The target is a nuclear transport factor 2 family protein from Sphingomonadaceae.

Target sequence: MSIEDNKRMALELLQASAVHDGEKFDALLHPEATYWVIGKPHLFSYGGEQTREQIVAYMSSPSIFPGGVESTIGDITAEDDRVAVEVETKGTLPDGRVYTNVYHYLMKFRDGKIIRVKEYLDTQSAAEFFSK

Starting nanobody, numbered sequentially along the chain: QVQLQESGGGLVQAGGSLRLSCAASGSVRILILTGWYRQAPGKQRELLASILDDGYSYYADSVKDRFTISRDNAKNTVYLQINSLKPEDTAVYYCNSLVESRSGQLKFYWGQGTQVTVSS

Modelled complex:
Amino acid sequence: MSIEDNKRMALELLQASAVHDGEKFDALLHPEATYWVIGKPHLFSYGGEQTREQIVAYMSSPSIFPGGVESTIGDITAEDDRVAVEVETKGTLPDGRVYTNVYHYLMKFRDGKIIRVKEYLDTQSAAEFFSK
Amino acid sequence: QVQLQESGGGLVQAGGSLRLSCAASGSVRILILTGWYRQAPGKQRELLASILDDGYSYYADSVKDRFTISRDNAKNTVYLQINSLKPEDTAVYYCNSLVESRSGQLKFYWGQGTQVTVSS
Repeated sequence: MSIEDNKRMALELLQASAVHDGEKFDALLHPEATYWVIGKPHLFSYGGEQTREQIVAYMSSPSIFPGGVESTIGDITAEDDRVAVEVETKGTLPDGRVYTNVYHYLMKFRDGKIIRVKEYLDTQSAAEFFSK
Repeated sequence: QVQLQESGGGLVQAGGSLRLSCAASGSVRILILTGWYRQAPGKQRELLASILDDGYSYYADSVKDRFTISRDNAKNTVYLQINSLKPEDTAVYYCNSLVESRSGQLKFYWGQGTQVTVSS
């Protein structure tokens, strides 16, 4: 796949993630894909390595943000088999509380699919909002 | 400011067809990635189909044989042809698009939705 194809697929994954479209999310992933989120699990319950099955199940379940989160795409950098994307997000709970964060995603591609995702975010802000 | 507006919904009998449109207005250079979604009462939104600015398309398995997505870049519009409609297709249909503005900003926008009602 070309670098432009990889950038396109990265954006498709981010949209599927934002709205919890598990079917599309699953379709973009390589069969052996892994997903990692920065953070120590005892401090931030979503942090750490996840299996393909775990992340697909999460994306297939209802989002706590009705209709998903709003996403603004920042810089996109691509080289070889990798794409990095900066993203700002905003989600509003039914009770009116608002979550915002900034993310950096590093994605690796193999065989026309996404084989690895590394998700970086402000873990302190997320841990405080989700209170675990 | 960019806006997306869906149109083409309405009441239709089972077996019928509709063509939905998602038109972008405002400071729009191009629609990079546009998806059509639907939401029935009490359910989560589900993706039906998506299309990139180069025409590459994706379809959910549930609608692959009945729905067709297409685009007209000159009009900043994406279409969803929905055929062989069933009562279970009754929902509000939404588009979401990654829009590049004339200033170069990339942002996902939602339309306001268009109701599709399929009678038995």

All structures and binding outcomes described here come from computation, not from measurement.

The first variant has glycine in place of Phe108, in the nanobody's CDR3 loop, and is predicted to bind more weakly than the starting design. Glycine removes an aromatic side chain and loosens the backbone, but neither design can be placed reliably on the target, so no contact explains the difference. The starting design remains the baseline.

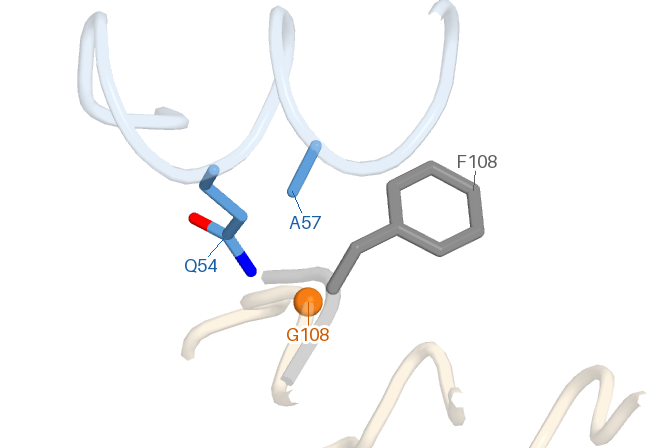
Glycine in place of Phe108 near target Gln54 and Ala57, with the old binder laid onto the new pose, the old side chain gray, the new residue orange and target residues blue. Here and below, any dashes link polar atoms that lie close in one sampled model; the description keeps to bonds found in a majority of the models.

Valine in place of Leu106, also in CDR3, is predicted to impair binding. The side chain stays hydrophobic while becoming shorter and branching closer to the backbone. The binding mode is still uncertain, which leaves the cause open.

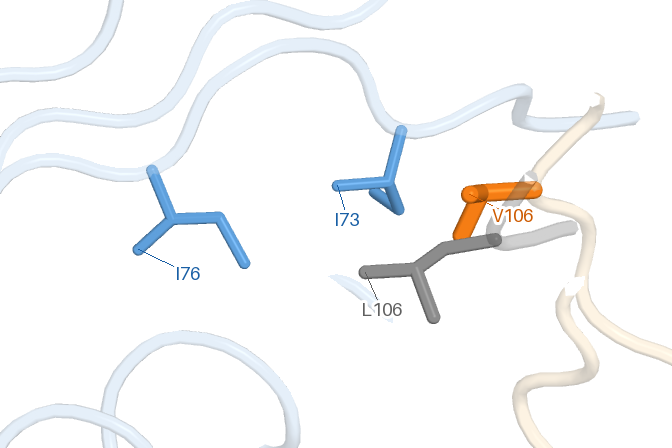
Valine in place of Leu106, with target Ile73 and Ile76.

With tyrosine in place of Lys107, the next residue along the loop, the modelled interface deteriorates. A flexible, positive side chain gives way to a neutral ring, but without a dependable pose the loss cannot be assigned to either charge or shape.

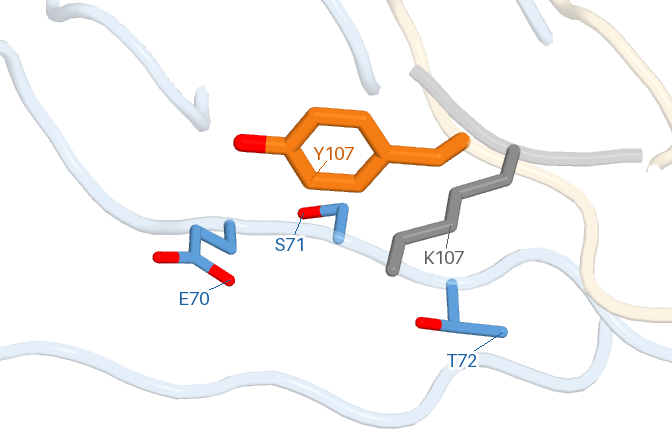
Tyrosine in place of Lys107, with target Glu70, Ser71 and Thr72.

A variant with leucine in place of Phe108 is predicted to bind more weakly. Again there are no trustworthy contacts to compare. Since both leucine and glycine fall short, the position may favor a large ring over hydrophobic character alone.

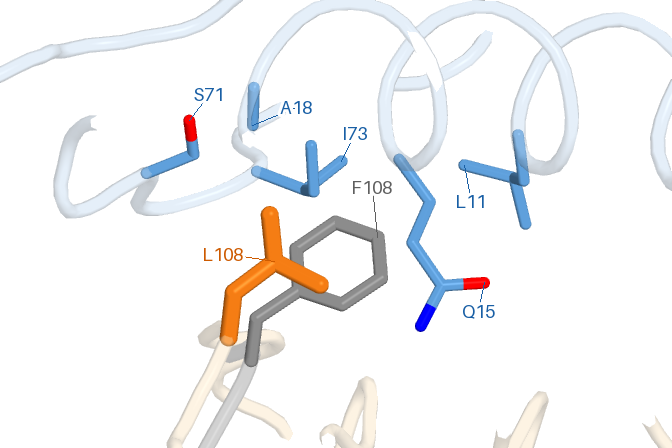
Leucine in place of Phe108, with target Leu11, Gln15, Ala18, Ser71 and Ile73.

Arginine in place of Leu106 is predicted to improve binding greatly. The nanobody now adopts a well-defined pose, in which Arg106 lies against target Ile73 and the two residues share a hydrogen bond between their backbones. Arg106 also hydrogen-bonds to the backbone of target Gly74. Arginine plausibly suits this exposed strand because it combines a long nonpolar stem with a tip rich in hydrogen-bond donors, which leucine and valine lack. This variant becomes the baseline.

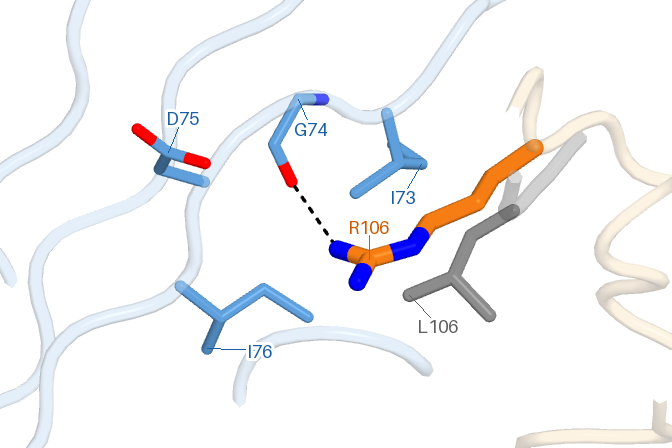
Arginine in place of Leu106, with target Ile73, Gly74, Asp75 and Ile76.

In CDR2, glutamate in place of Leu52 is predicted to impair binding. The leucine rests against target Glu4, Lys7 and Arg8. Glutamate keeps only Arg8 of these, forming a salt bridge with it, and comes close to the negative charge of target Glu12. The pose shifts, and although new contacts form elsewhere, two hydrogen bonds break: binder Tyr37 to target Lys24, and binder Ser50 to target Glu12. Repulsion and rearrangement may together outweigh the salt bridge.

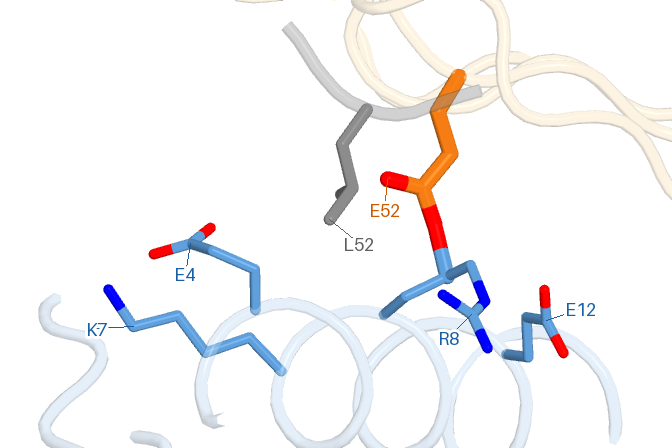
Glutamate in place of Leu52, with target Glu4, Lys7, Arg8 and Glu12.

With aspartate in place of Gln105 in CDR3, the nanobody is predicted to bind more tightly. The glutamine touches target Thr72, whereas the shorter aspartate has no lasting partner on the target, so direct contacts do not explain the gain. An effect on the loop's shape beside binder Arg106 is one possibility. Asp105 joins Arg106 in the baseline.

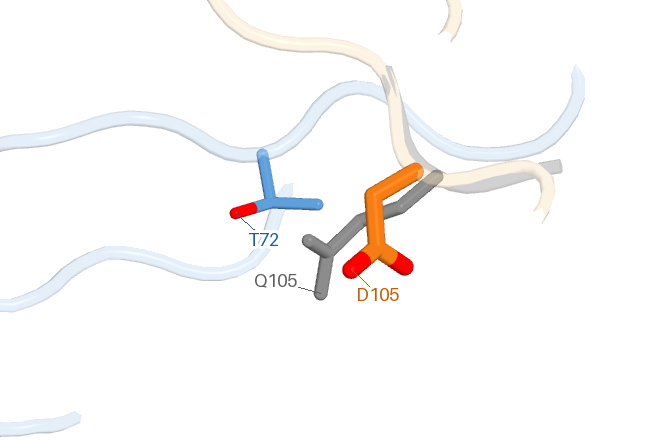
Aspartate in place of Gln105, with target Thr72.

Phenylalanine in place of Leu33, in CDR1, makes the modelled interface deteriorate sharply. Leu33 meets target Leu11 in a simple hydrophobic pairing. The ring keeps that contact and also reaches target Glu12. Touching more of the target need not help: a bulky, rigid side chain may fit poorly against this helix.

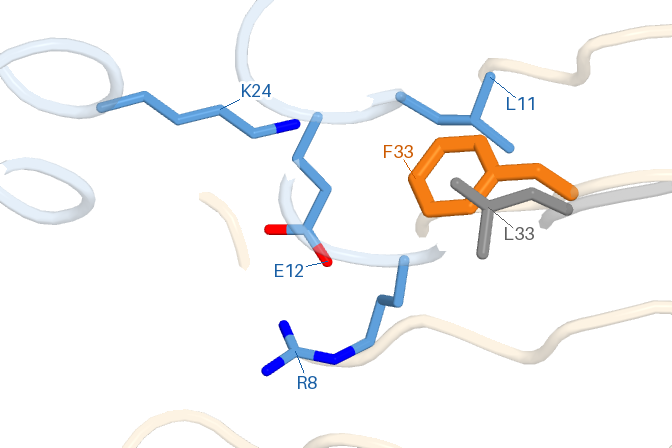
Phenylalanine in place of Leu33, with target Arg8, Leu11, Glu12 and Lys24.

Threonine in place of Ser50, in CDR2, is predicted to impair binding severely. The serine hydrogen-bonds to target Glu12, while threonine bonds to target Lys24 in a shifted pose. Binder Leu33 gains contacts, but binder Tyr37 loses its own bond to Lys24, and binder Gln44 and Leu52 part from target Glu23 and Glu4, respectively. That one added methyl group rearranges so much suggests there is little spare room here.

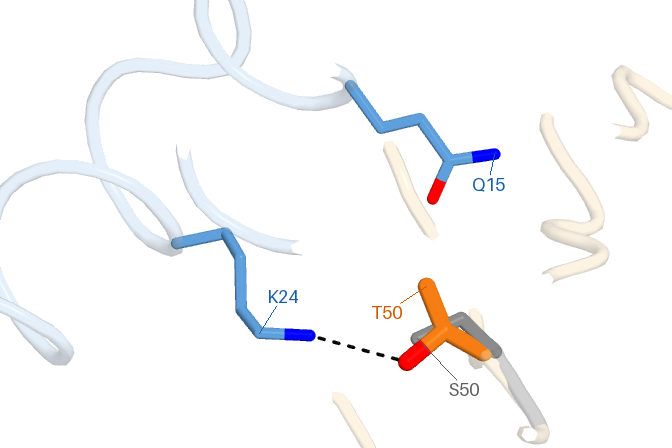
Threonine in place of Ser50 near target Gln15 and Lys24, with the old binder laid onto the new pose.

A variant carrying lysine in place of Leu33 is predicted to bind much more weakly. Lysine keeps the contact with target Leu11, extends to Arg8 and forms a salt bridge with Glu12. That target glutamate also trades its hydrogen bond with binder Ser50 for one with binder Tyr37. The salt bridge may not repay the cost of partly burying a charge. Taken with the phenylalanine result, this points to a compact aliphatic residue at position 33.

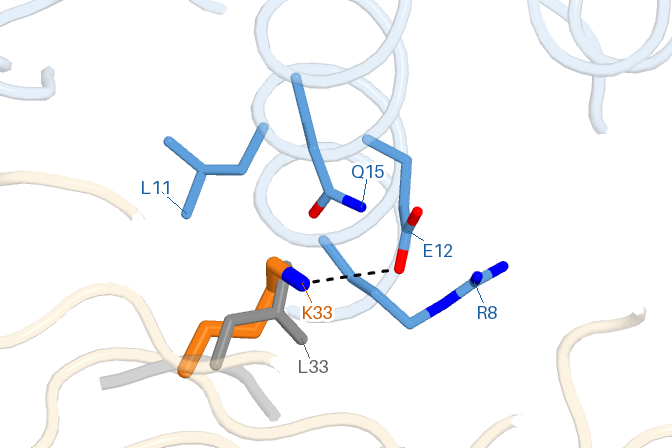
Lysine in place of Leu33, with target Arg8, Leu11, Glu12 and Gln15.

With aspartate in place of Tyr56 in CDR2, the modelled interface deteriorates greatly. Tyrosine lies across target Glu4 and Asp5 and hydrogen-bonds to the latter. Aspartate holds no stable contact, probably because it is short and carries the same charge as both residues. The pose moves, and binder Tyr37 and Ser50 lose their hydrogen bonds to target Lys24 and Glu12.

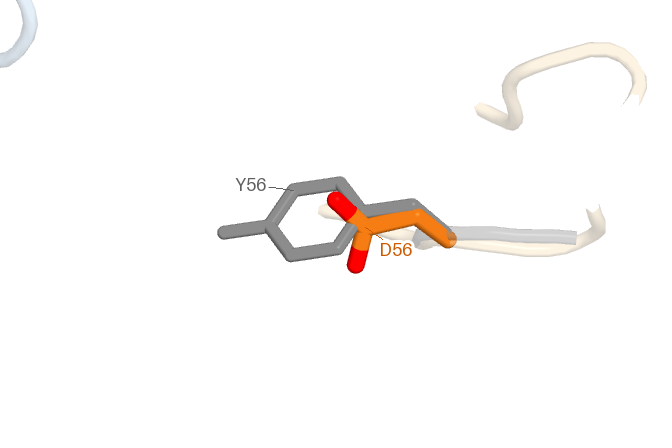
Aspartate in place of Tyr56, with the old binder laid onto the new pose and no target residue near enough to draw.

Glutamate in place of Phe108 is predicted to impair binding greatly. In the baseline, the ring sits against target Gln15 and Ile73, bridging a helix and a strand. With glutamate, the nanobody no longer has a reliable pose. A carboxylate is likely a poor replacement for a broad nonpolar face beside an isoleucine.

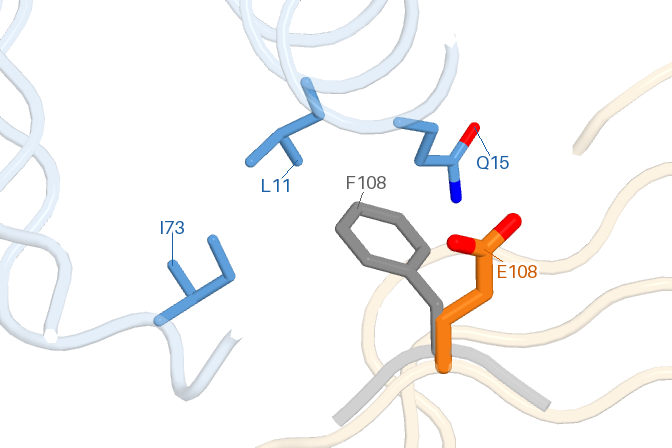
Glutamate in place of Phe108, with target Leu11, Gln15 and Ile73.

Leucine in place of Phe108, this time alongside Asp105 and Arg106, gives a variant predicted to bind far more weakly. The ring's contacts with target Gln15 and Ile73 give way to an uncertain binding mode, even though leucine adds no charge. This strengthens the inference that the size and flatness of phenylalanine matter.

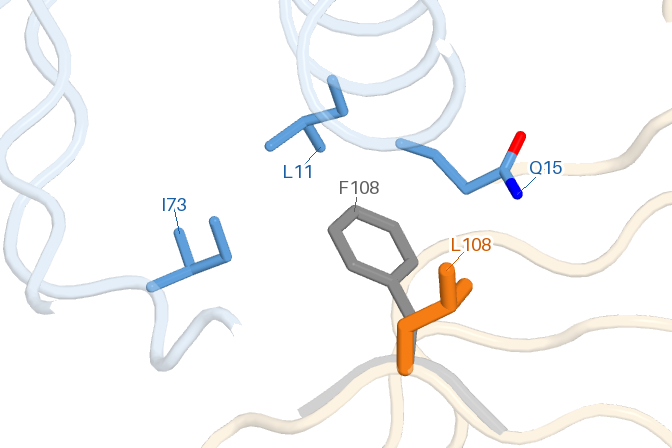
Leucine in place of Phe108 near target Leu11, Gln15 and Ile73, with the variant laid onto the earlier design's pose.

Lysine in place of Tyr56 is predicted to impair binding severely. It forms a salt bridge with target Asp5 but gives up the ring's packing against Glu4 and Asp5, and the hydrogen bonds from binder Tyr37 and Ser50 are lost again. Since either charge does badly here, the aromatic surface seems to be worth more than charge pairing.

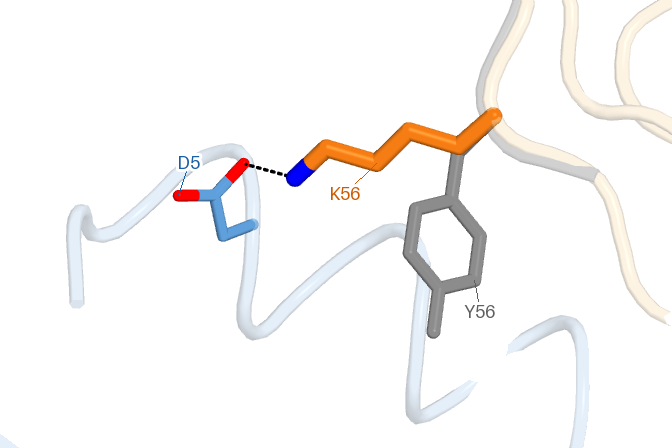
Lysine in place of Tyr56 near target Asp5, with the old binder laid onto the new pose.

With valine in place of Arg106, the nanobody is predicted to bind much more weakly. Arginine holds target Ile73 and Gly74 through hydrogen bonds to their backbone, and without it the pose becomes undefined. Valine could in principle make the same main-chain pairing with Ile73, so the longer side chain probably helps to seat the loop.

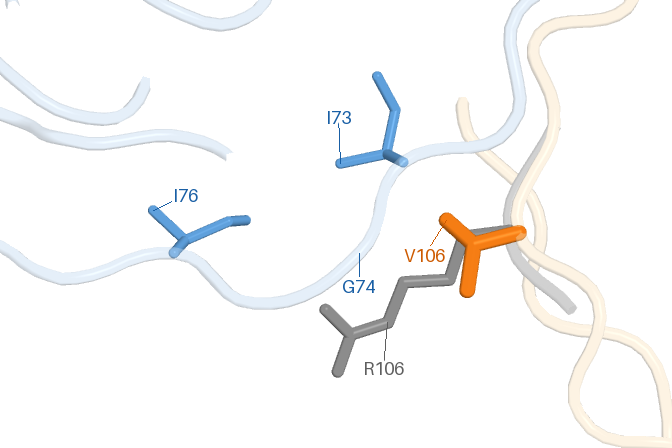
Valine in place of Arg106 near target Ile73, Gly74 and Ile76, with the variant laid onto the earlier design's pose.

Tyrosine in place of Ser50 causes the modelled interface to deteriorate drastically. Where serine supplies a hydrogen bond to target Glu12, tyrosine leaves the nanobody with no clear placement. Threonine and tyrosine both retain a hydroxyl group, so their shared difficulty is likely to be bulk.

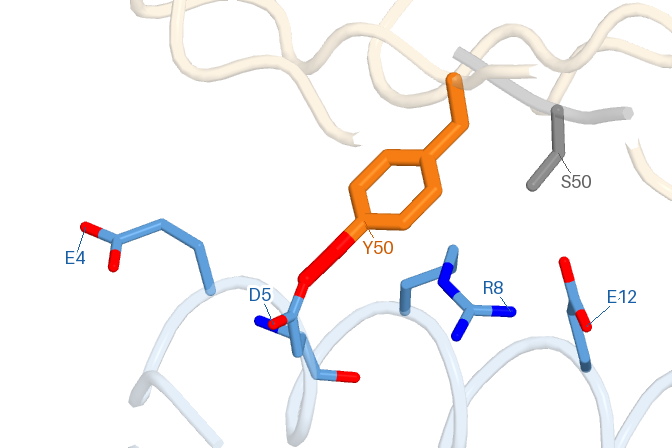
Tyrosine in place of Ser50, with target Glu4, Asp5, Arg8 and Glu12.

A variant with phenylalanine in place of Leu52 is predicted to bind far more tightly. In the baseline, the leucine touches only target Glu4. The ring settles farther along the helix, against target Arg8, Leu11 and Glu12, and the pose shifts. Binder Leu33 gains contacts with target Glu12 and Gln15, and binder Tyr37 meets target Val19. The hydrogen bonds from binder Tyr37 and Ser50 disappear, as does the contact of binder Gln44 with target Glu23.

Similar rearrangements accompany several unfavorable substitutions, so the gain probably comes from the ring itself. It can cover Leu11 and the nonpolar stems of two oppositely charged residues without the repulsion that glutamate risks. Phe52 is carried into the baseline.

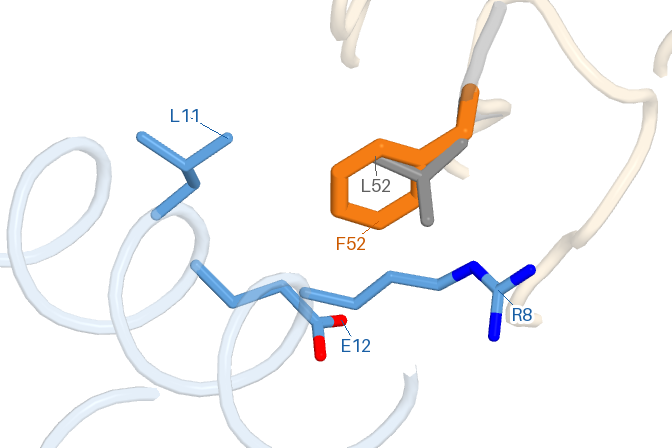
Phenylalanine in place of Leu52 near target Arg8, Leu11 and Glu12, with the old binder laid onto the new pose.

Phenylalanine in place of Arg106 is predicted to impair binding. It preserves the main-chain pairing with target Ile73 and leans against that residue, but lacks arginine's additional hydrogen bonds to the backbone of Ile73 and Gly74. Binder Arg45 and Asn96 also lose contacts with target Val19, and binder Phe108 with target Leu14. A large side chain appears able to maintain a pose in this background, while arginine's polar tip seems to secure it better.

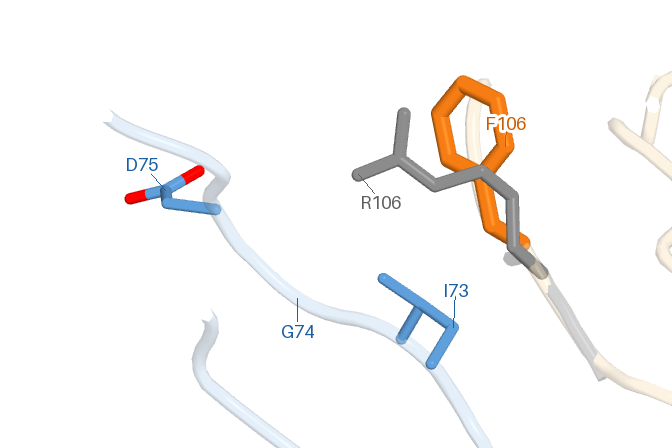
Phenylalanine in place of Arg106, with target Ile73, Gly74 and Asp75.

The best design overall has phenylalanine in place of Leu52, aspartate in place of Gln105 and arginine in place of Leu106. It has a well-defined modelled interface and is predicted to bind far more tightly than the starting nanobody.

Final sequence: QVQLQESGGGLVQAGGSLRLSCAASGSVRILILTGWYRQAPGKQRELLASIFDDGYSYYADSVKDRFTISRDNAKNTVYLQINSLKPEDTAVYYCNSLVESRSGDRKFYWGQGTQVTVSS

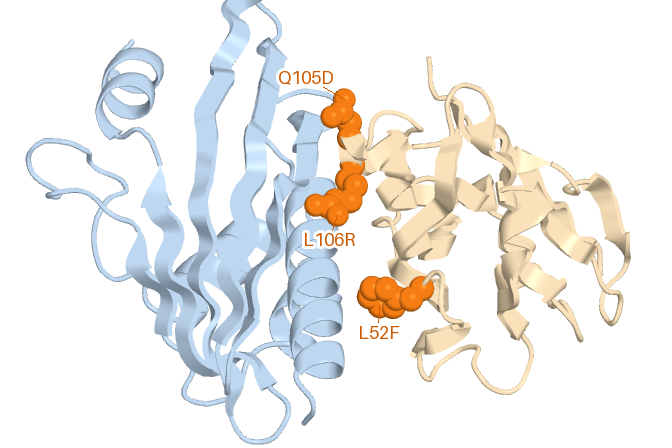
The whole final complex, with the target pale blue, the binder pale orange and the side chains that differ from the start shown as orange spheres.

The predictions favor a binder that grips both the target strand from Glu70 to Gly74 and the helix from Arg8 to Val19. CDR3 carries the strand side. Arginine is preferred at binder position 106, where it hydrogen-bonds to the target backbone, and lysine at 107 forms a salt bridge with target Glu70. Phenylalanine at 108 pairs its backbone with target Ser71 and fits among target Leu14, Gln15 and Ile73. Aspartate is favored over glutamine at 105, for reasons the contacts do not reveal.

On the helix, the predictions favor leucine at binder position 33 and phenylalanine at 52, both covering target Leu11, along with a small serine at 50. Tyrosine is preferred at 56, although it is tested only in the earlier pose; in the final one it rests on target Arg8, which also forms a salt bridge with binder Asp54. Binder Tyr37, Arg45, Asn96 and Trp110 gather around target Val19, but no variant tests them or Asp54.

The substitutions to avoid, by these predictions, are those that remove the ring at 108 or 56, put a hydrophobic residue at 106, enlarge the side chain at 33 or 50, or introduce a charge at 33 or 52. New salt bridges at 33, 52 and 56 all come with weaker predicted binding, which suggests that this surface rewards well-fitted packing and backbone hydrogen bonds more than added charge pairs.